A methionine set between two glutamates marks this site on a DUF5615 domain-containing protein from Clostridia, with a strand and a helix offering further surface nearby. Our binder is a nanobody, numbered sequentially along its chain rather than by an antibody scheme. Every structure and binding change here is computed, not measured.

The target: MNFVADESVDRDIVIAIRSSGHMVTYVAEMEPGITDEVVLNLANKLQAVLITSDKDFGEIVFRQGRVAAGVVLVRLMALSQETKARLVAGELNKHLDELRGAFSVITRNRLRIRKMR

The starting nanobody: EVQLVESGGGQVETGGSLRLSCQASGSISNILLFAWFRQRPGKEREFVATIIIKGDFATYGSSVKGRFTISRDNAKSTVYLQMNSLKPEDTAVYYCYAFRRISTSWGQGTQVTVSS

Backbone model:
């Protein structure tokens, strides 16, 4: 699957998603100061699911339909970087066919999925 | 503005190889990534590969991973797509793509035909 990760996503998470066979365009690997508008444009041009750890950004983007392929919001805390990375990659792989067009939230305990209306 | 010109398309047998080139000109210093897309007969344009300019980090579509390689030559402002182990389903018009902040540029396309 094709993803765009904004700068709020930890690098170790991006590495794990790539290692499990997915394409991730990671904004932090680009120039500094990439705006939210650039991120949204990139996600849509690449037909990619947006990954973000910014709750307010992720919710607004999904509600406004700004990313057609869907949004994944990562909400993890109090975990080692290795555990965060493994958990995110595992949850994405388990639910891969459900991510497109959805708002998916990954927490420590589960993945929650809401379809676009 | 950025102008992109593809070349290197043509006809090749199954199992063969081709190397596509994309020459970029104009205001190229602000390009953030290059990509290749393709449009197969009767299908919508689909993602093939990207390369992020900073660090030359490449990503690939699942159908081409392991067979295609995107690269670039900074000195020539050129992006390449090396296509190996070609299959009939790789028959498409291939488009070069450049992304700057909120603007994009497309090449005219180059036809690749893979015969049985």
């Amino acid at each position: 699957m094709n993803f765009v990760a904004d700068e709020s996503v930890d690098r170790d998470i991006v590495i794990a998603i790539r290692s499990s066979g997915h394409m991730v365009t990671y904004v932090a690997e680009m120039e500094p100061g990439i705006t939210d508008e650039v991120v949204l444009n990139l996600a849509n041009k690449l037909q990619a699911v947006l990954i973000t750890s910014d709750k307010d950004f992720g919710e607004i983007v999904f509600r406004q339909g700004r990313v057609a392929a869907g949004v994944v919001l990562v909400r993890l805390m109090a975990l080692s970087q290795e555990t965060k990375a493994r958990l995110v990659a595992g949850e994405l792989n388990k639910h891969l066919d459900e991510l497109r067009g959805a708002f998916s939230v990954i927490t420590r305990n589960r993945l929650r999925i809401r379809k676009m209306r | 503005e950025v102008q992109l010109v593809e070349s290197g398309g043509g006809q090749v047998e199954t199992g063969g190889s081709l190397r596509l080139s994309c020459q970029a000109s104009g205001s190229i210093s602000n390009i953030l990534l290059f990509a290749w897309f393709r449009q197969r007969p009767g299908k919508e344009r689909e993602f093939v590969a990207t390369i992020i300019i900073k660090g030359d980090f490449a990503t690939y579509g699942s159908s081409v991973k392991g067979r295609f390689t995107i690269s670039r030559d900074n000195a020539k402002s050129t992006v390449y797509l090396q296509m190996n182990s070609l299959k009939p389903e790789d028959t498409a018009v291939y488009y070069c793509y450049a992304f700057r902040r909120i603007s994009t540029s497309w090449g005219q396309g180059t036809q690749v035909t893979v015969s049985s």

Each round edits the baseline, the best design so far.

## Round 1: I102F

Is I102F, in CDR3, neutral for binding? No, it is predicted to be detrimental. The isoleucine only grazes target V38 and N41, and with phenylalanine the complex cannot be placed reliably. Perhaps the rigid ring fits poorly beside this helix.

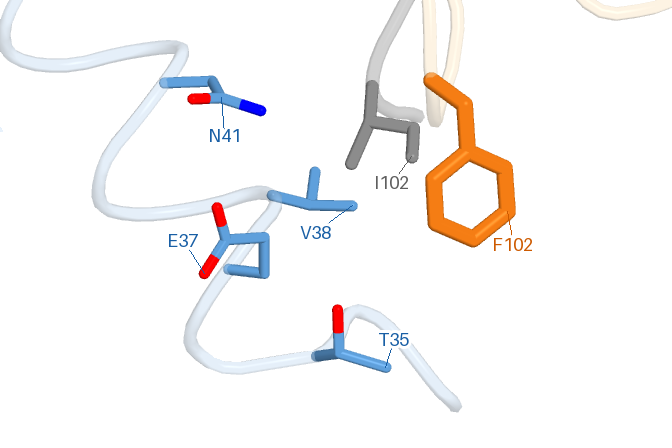
I102F near target V38 and N41, with the old side chain gray, the new one orange and target residues blue. Throughout, dashed lines are the polar contacts of just the one model drawn; the description keeps to bonds found in a majority of the models.

## Round 2: L33H

The CDR1 variant L33H and the baseline bind about equally: true or false? False; the variant is predicted to bind worse. Leucine rests against target L42, while histidine yields no dependable pose. A polar ring is plausibly a poor partner for that hydrocarbon side chain.

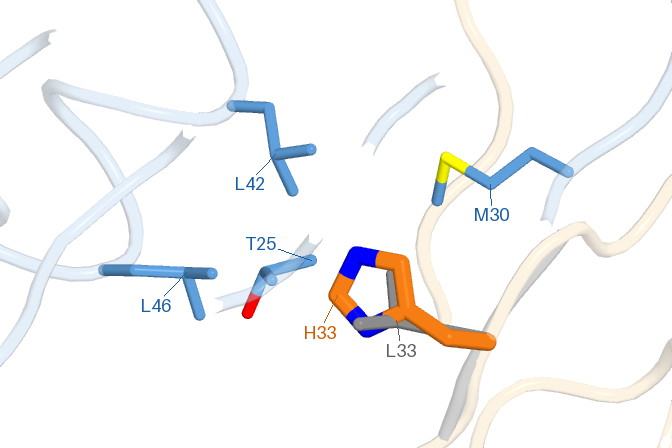
L33H laid onto the earlier pose, near target M30 and L42.

## Round 3: L33K and R101L

Can we order L33K with R101L without worrying about losing binding? No, predicted binding drops, and the pose becomes uncertain. Lysine puts a charge where leucine met target L42. In CDR3, leucine cannot reproduce arginine's salt bridge to target E31. Either edit could be responsible.

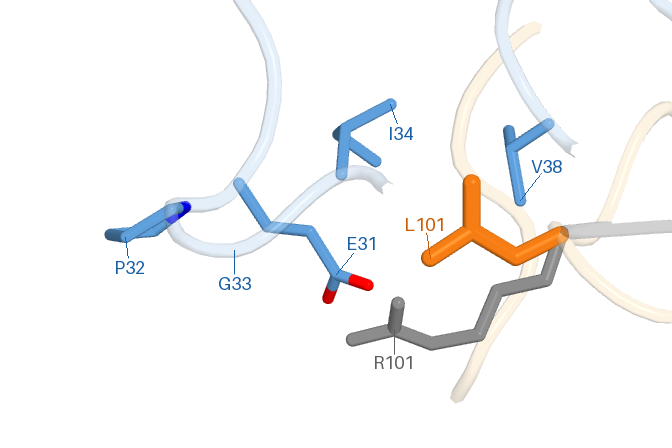
R101L laid onto the earlier pose, near target E31 and V38.

## Round 4: F57Y

Does F57Y, in CDR2, give better affinity than the baseline? Yes, predicted affinity improves. Phenylalanine simply lies against target R18. Tyrosine keeps that contact, reaches target V24, and hydrogen-bonds to both R18 and the V24 backbone. Elsewhere, binder L32 and F99 pick up target M30, while CDR3 loses contacts with V38, N41 and K45. The added hydroxyl probably drives the gain, and we carry F57Y forward.

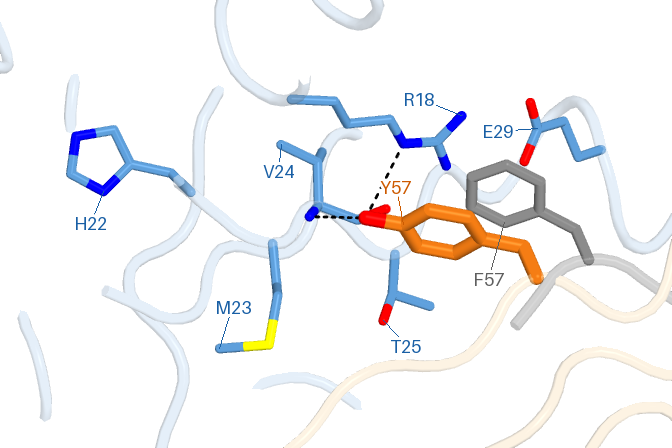
F57Y near target R18 and V24.

## Round 5: F99L

Should we expect F99L, in CDR3, to leave binding unchanged? No, it is predicted to help. Phenylalanine touches target M30, V38 and L42, whereas leucine keeps only V38. However, binder L32 now reaches target I34, and binder L33 reaches L42. The smaller side chain may let CDR1 settle closer, so judge an edit by its neighbors too. F99L joins the baseline.

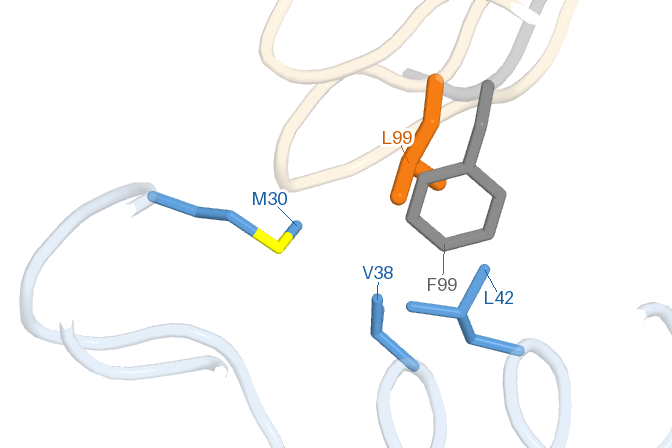
F99L near target M30, V38 and L42.

## Round 6: L32W

Suppose we claim that L32W, in CDR1, binds about as well as the baseline. Is that true? No, predicted binding is far worse. Leucine nestles among target M30, E31 and I34, and tryptophan leaves no trustworthy pose. Its double ring is probably too bulky here.

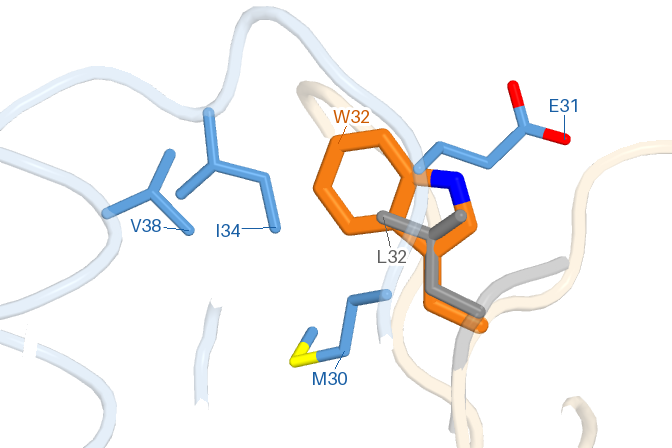
L32W near target M30, E31 and I34.

## Round 7: T59I

Is T59I, in CDR2, safe to order? No, binding is expected to fall sharply. Threonine sits against M23 on the target's strand. Isoleucine might seem a natural partner for methionine, yet no reliable pose emerges. Extra size or the missing hydroxyl could matter.

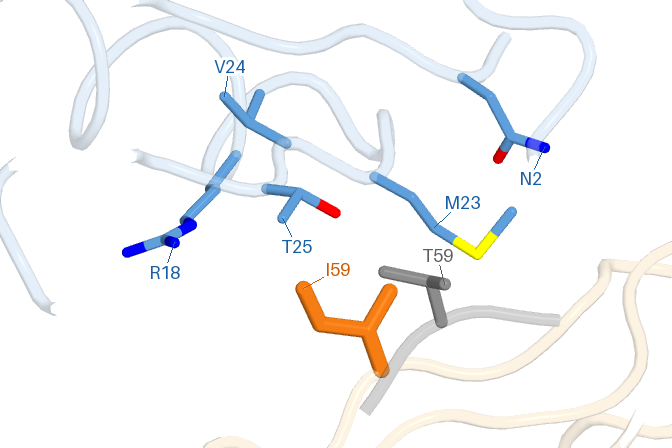
T59I near target M23 and T25.

## Round 8: T59K

Does T59K raise affinity above the baseline's? No, predicted affinity is far poorer. A long, charged side chain replaces the threonine beside target M23, and the pose is again uncertain. Both replacements are larger and lack a hydroxyl, so we cannot separate those explanations.

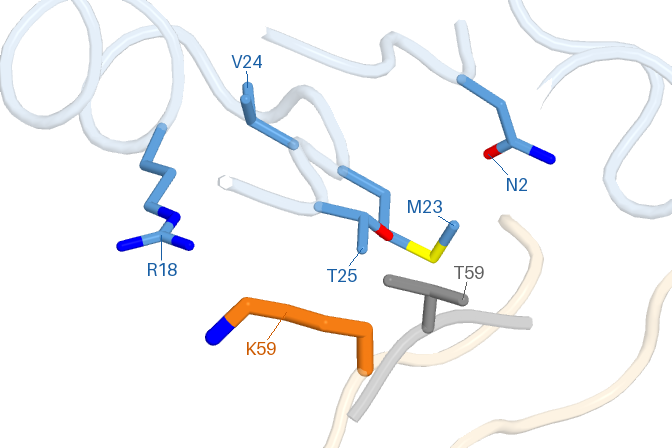
T59K near target M23 and T25.

## Round 9: Y57F

Is the reversal Y57F a neutral change? No, it is predicted to be very detrimental. Tyrosine contacts target R18 and V24 and hydrogen-bonds to the V24 backbone, while phenylalanine now gives no settled pose. Only the hydroxyl differs, which supports its role as an anchor.

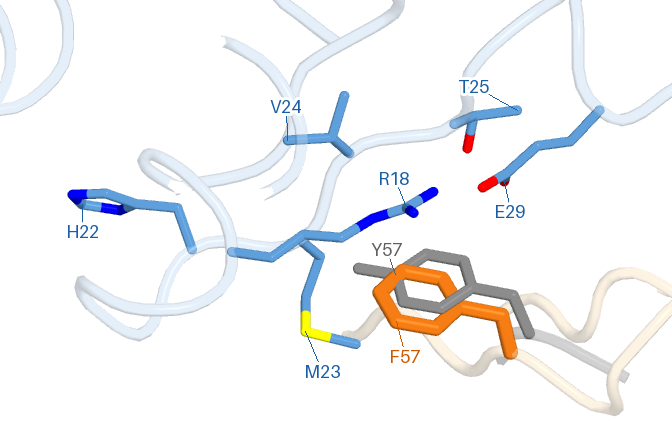
Y57F near target R18 and V24.

## Round 10: K54E

True or false: K54E, in CDR2, binds about as well as the baseline? False; it is predicted to bind far worse. Lysine only brushes target E29 and M30. Glutamate forms a salt bridge with target K45, but in a different pose. Repulsion near E29 may disfavor the original arrangement, and a new salt bridge is no proof of progress.

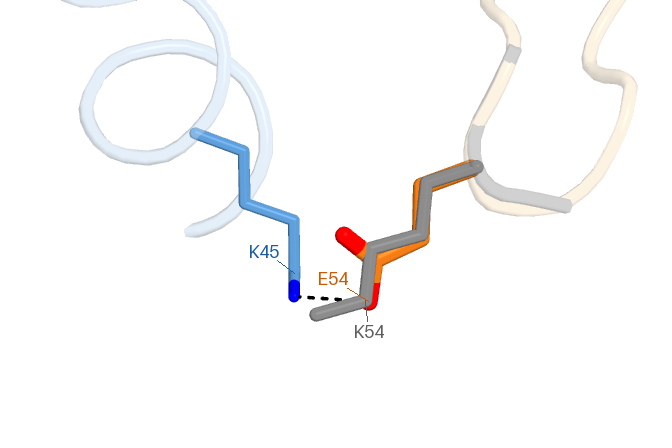
K54E near target K45, with the old binder laid onto the new pose.

## Round 11: L33M and Y57F

Can we order L33M with Y57F and count on keeping binding? No, the prediction is a steep drop, with no dependable pose. Methionine replaces the leucine against target L42, and phenylalanine removes the hydrogen bond to target V24. Y57F is very costly alone, so we learn little about methionine.

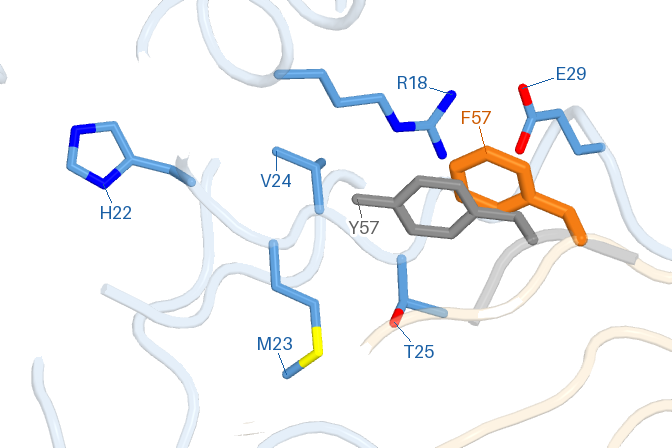
Y57F, from the paired edits, near target R18 and V24.

## Round 12: R101N

Does R101N give this binder better affinity? No, computed affinity is far poorer. Arginine forms a salt bridge with target E31 and lies along G33 in the same loop. With asparagine, the pose is unresolved. It is polar, but probably lacks the reach and charge needed here.

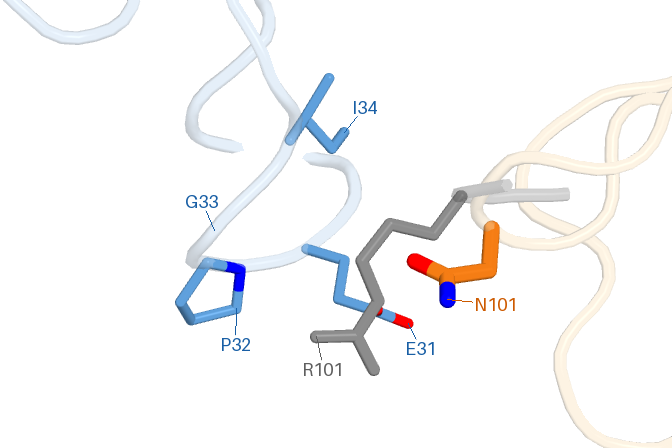
R101N laid onto the earlier pose, near target E31 and G33.

## Round 13: D56G and T104D

Are D56G and T104D together neutral for binding? No, they are predicted to be beneficial. CDR2 position 56 makes no lasting target contact before or after. In CDR3, a threonine with no consistent partner becomes an aspartate that forms a salt bridge with target K45. That pairing is an appealing explanation, but glycine could also relax its loop, and neither edit is tested alone. Both enter the baseline.

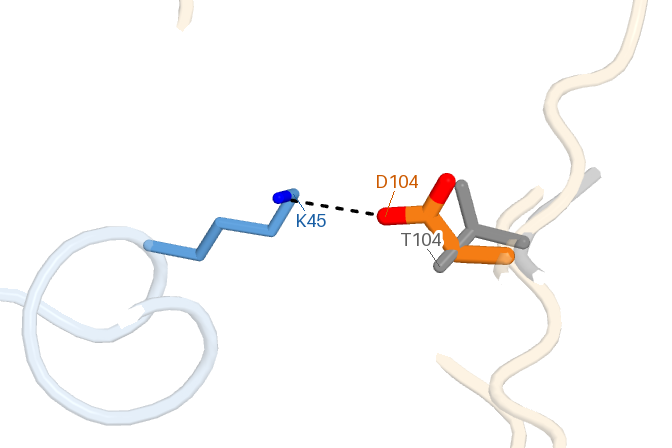
T104D near target K45.

## Round 14: I52W

The CDR2 variant I52W matches the baseline in binding: true or false? False; it is predicted to bind far worse. Isoleucine fits against target E29 and M30. Tryptophan keeps M30 but trades E29 for T25. Crowding is possible, though these contacts alone do not explain so large a loss.

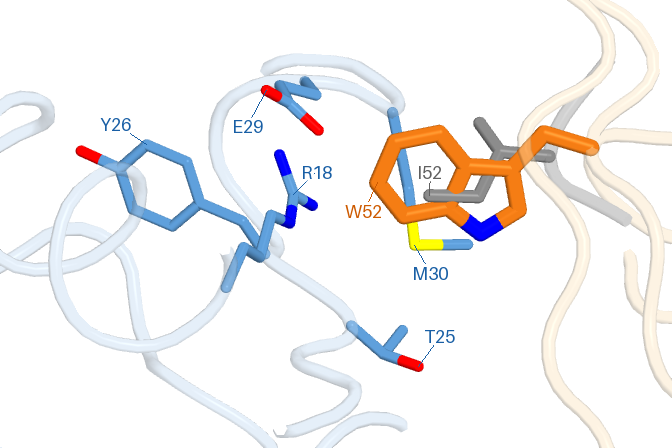
I52W near target T25, E29 and M30.

## Round 15: K54R

Can we order K54R without fear of losing binding? Yes, predicted binding holds about steady. Where lysine skims target E29 and M30, arginine hydrogen-bonds to the M30 backbone. Keeping the positive charge may be what makes it tolerable, but the extra bond brings no clear gain. The baseline keeps lysine.

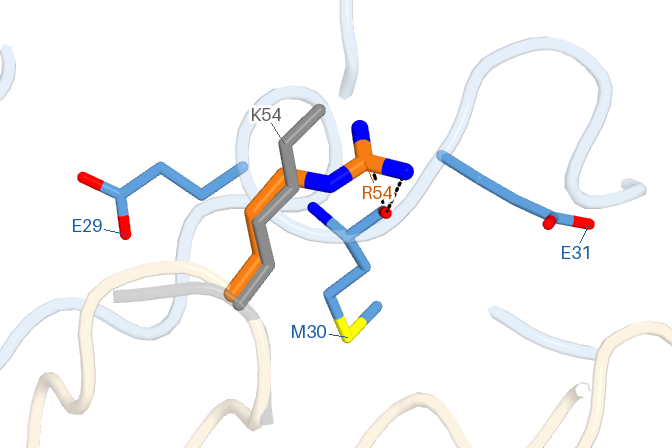
K54R near target E29, M30 and E31.

## Round 16: Y57V

Does Y57V improve on the baseline's affinity? No, predicted affinity is far poorer. Valine makes only glancing contact with target R18, V24 and E29, and tyrosine's hydrogen bonds vanish. Binder Y60 gains target M23, but binder L33 loses M30 and R101 loses I34. Valine seems to lack both the reach and the hydroxyl this spot favors.

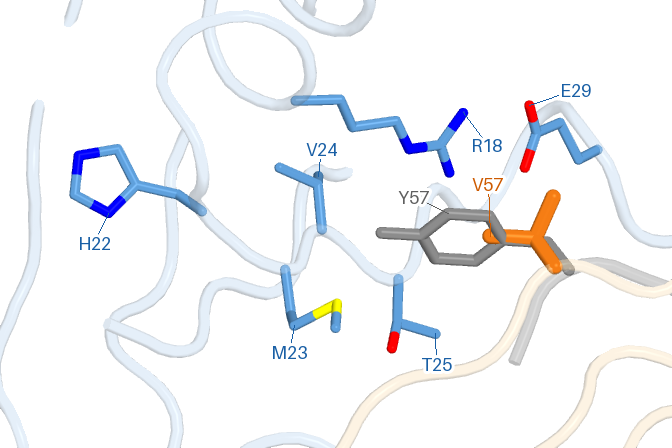
Y57V near target R18, V24 and E29.

## What the target asks of a binder

The best design, from round 13, carries D56G, F57Y, F99L and T104D. It is predicted to bind far better than the start, with moderate confidence in its modelled interface.

Its sequence: EVQLVESGGGQVETGGSLRLSCQASGSISNILLFAWFRQRPGKEREFVATIIIKGGYATYGSSVKGRFTISRDNAKSTVYLQMNSLKPEDTAVYYCYALRRISDSWGQGTQVTVSS

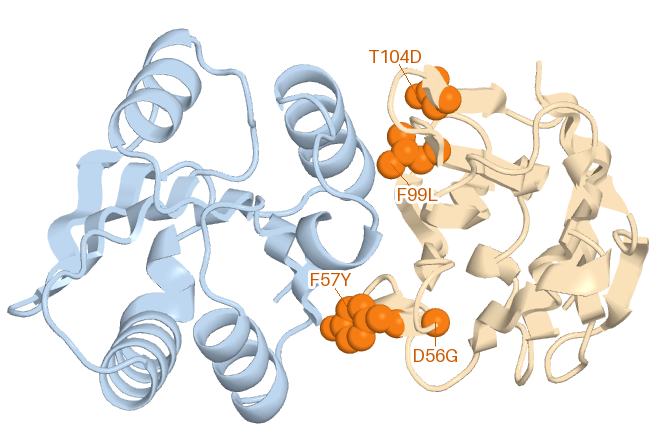
The final complex, with the target pale blue, the binder pale orange and side chains that differ from the start as orange spheres.

So what do the predictions favor? Most clearly, they favor tyrosine at binder position 57, hydrogen-bonding to target R18 and the V24 backbone. They favor medium-sized aliphatic side chains: binder L32, L33 and I52 around target M30, and L99 against target V38 and L42. Threonine is preferred at binder position 59, beside target M23.

Complementary charges complete the interface. Binder R101 pairs with target E31, and binder D104 with target K45, although the aspartate's benefit is seen only alongside G56. Binder F37, Y97 and W106 also surround K45, while F47 and T50 meet target L46, but none of these is varied. Binder position 54 accepts lysine or arginine.

The predictions argue against tryptophan at binder positions 32 and 52, phenylalanine at 102, histidine at 33, isoleucine or lysine at 59, and glutamate at 54. They also discourage giving up the tyrosine at 57 or the arginine at 101.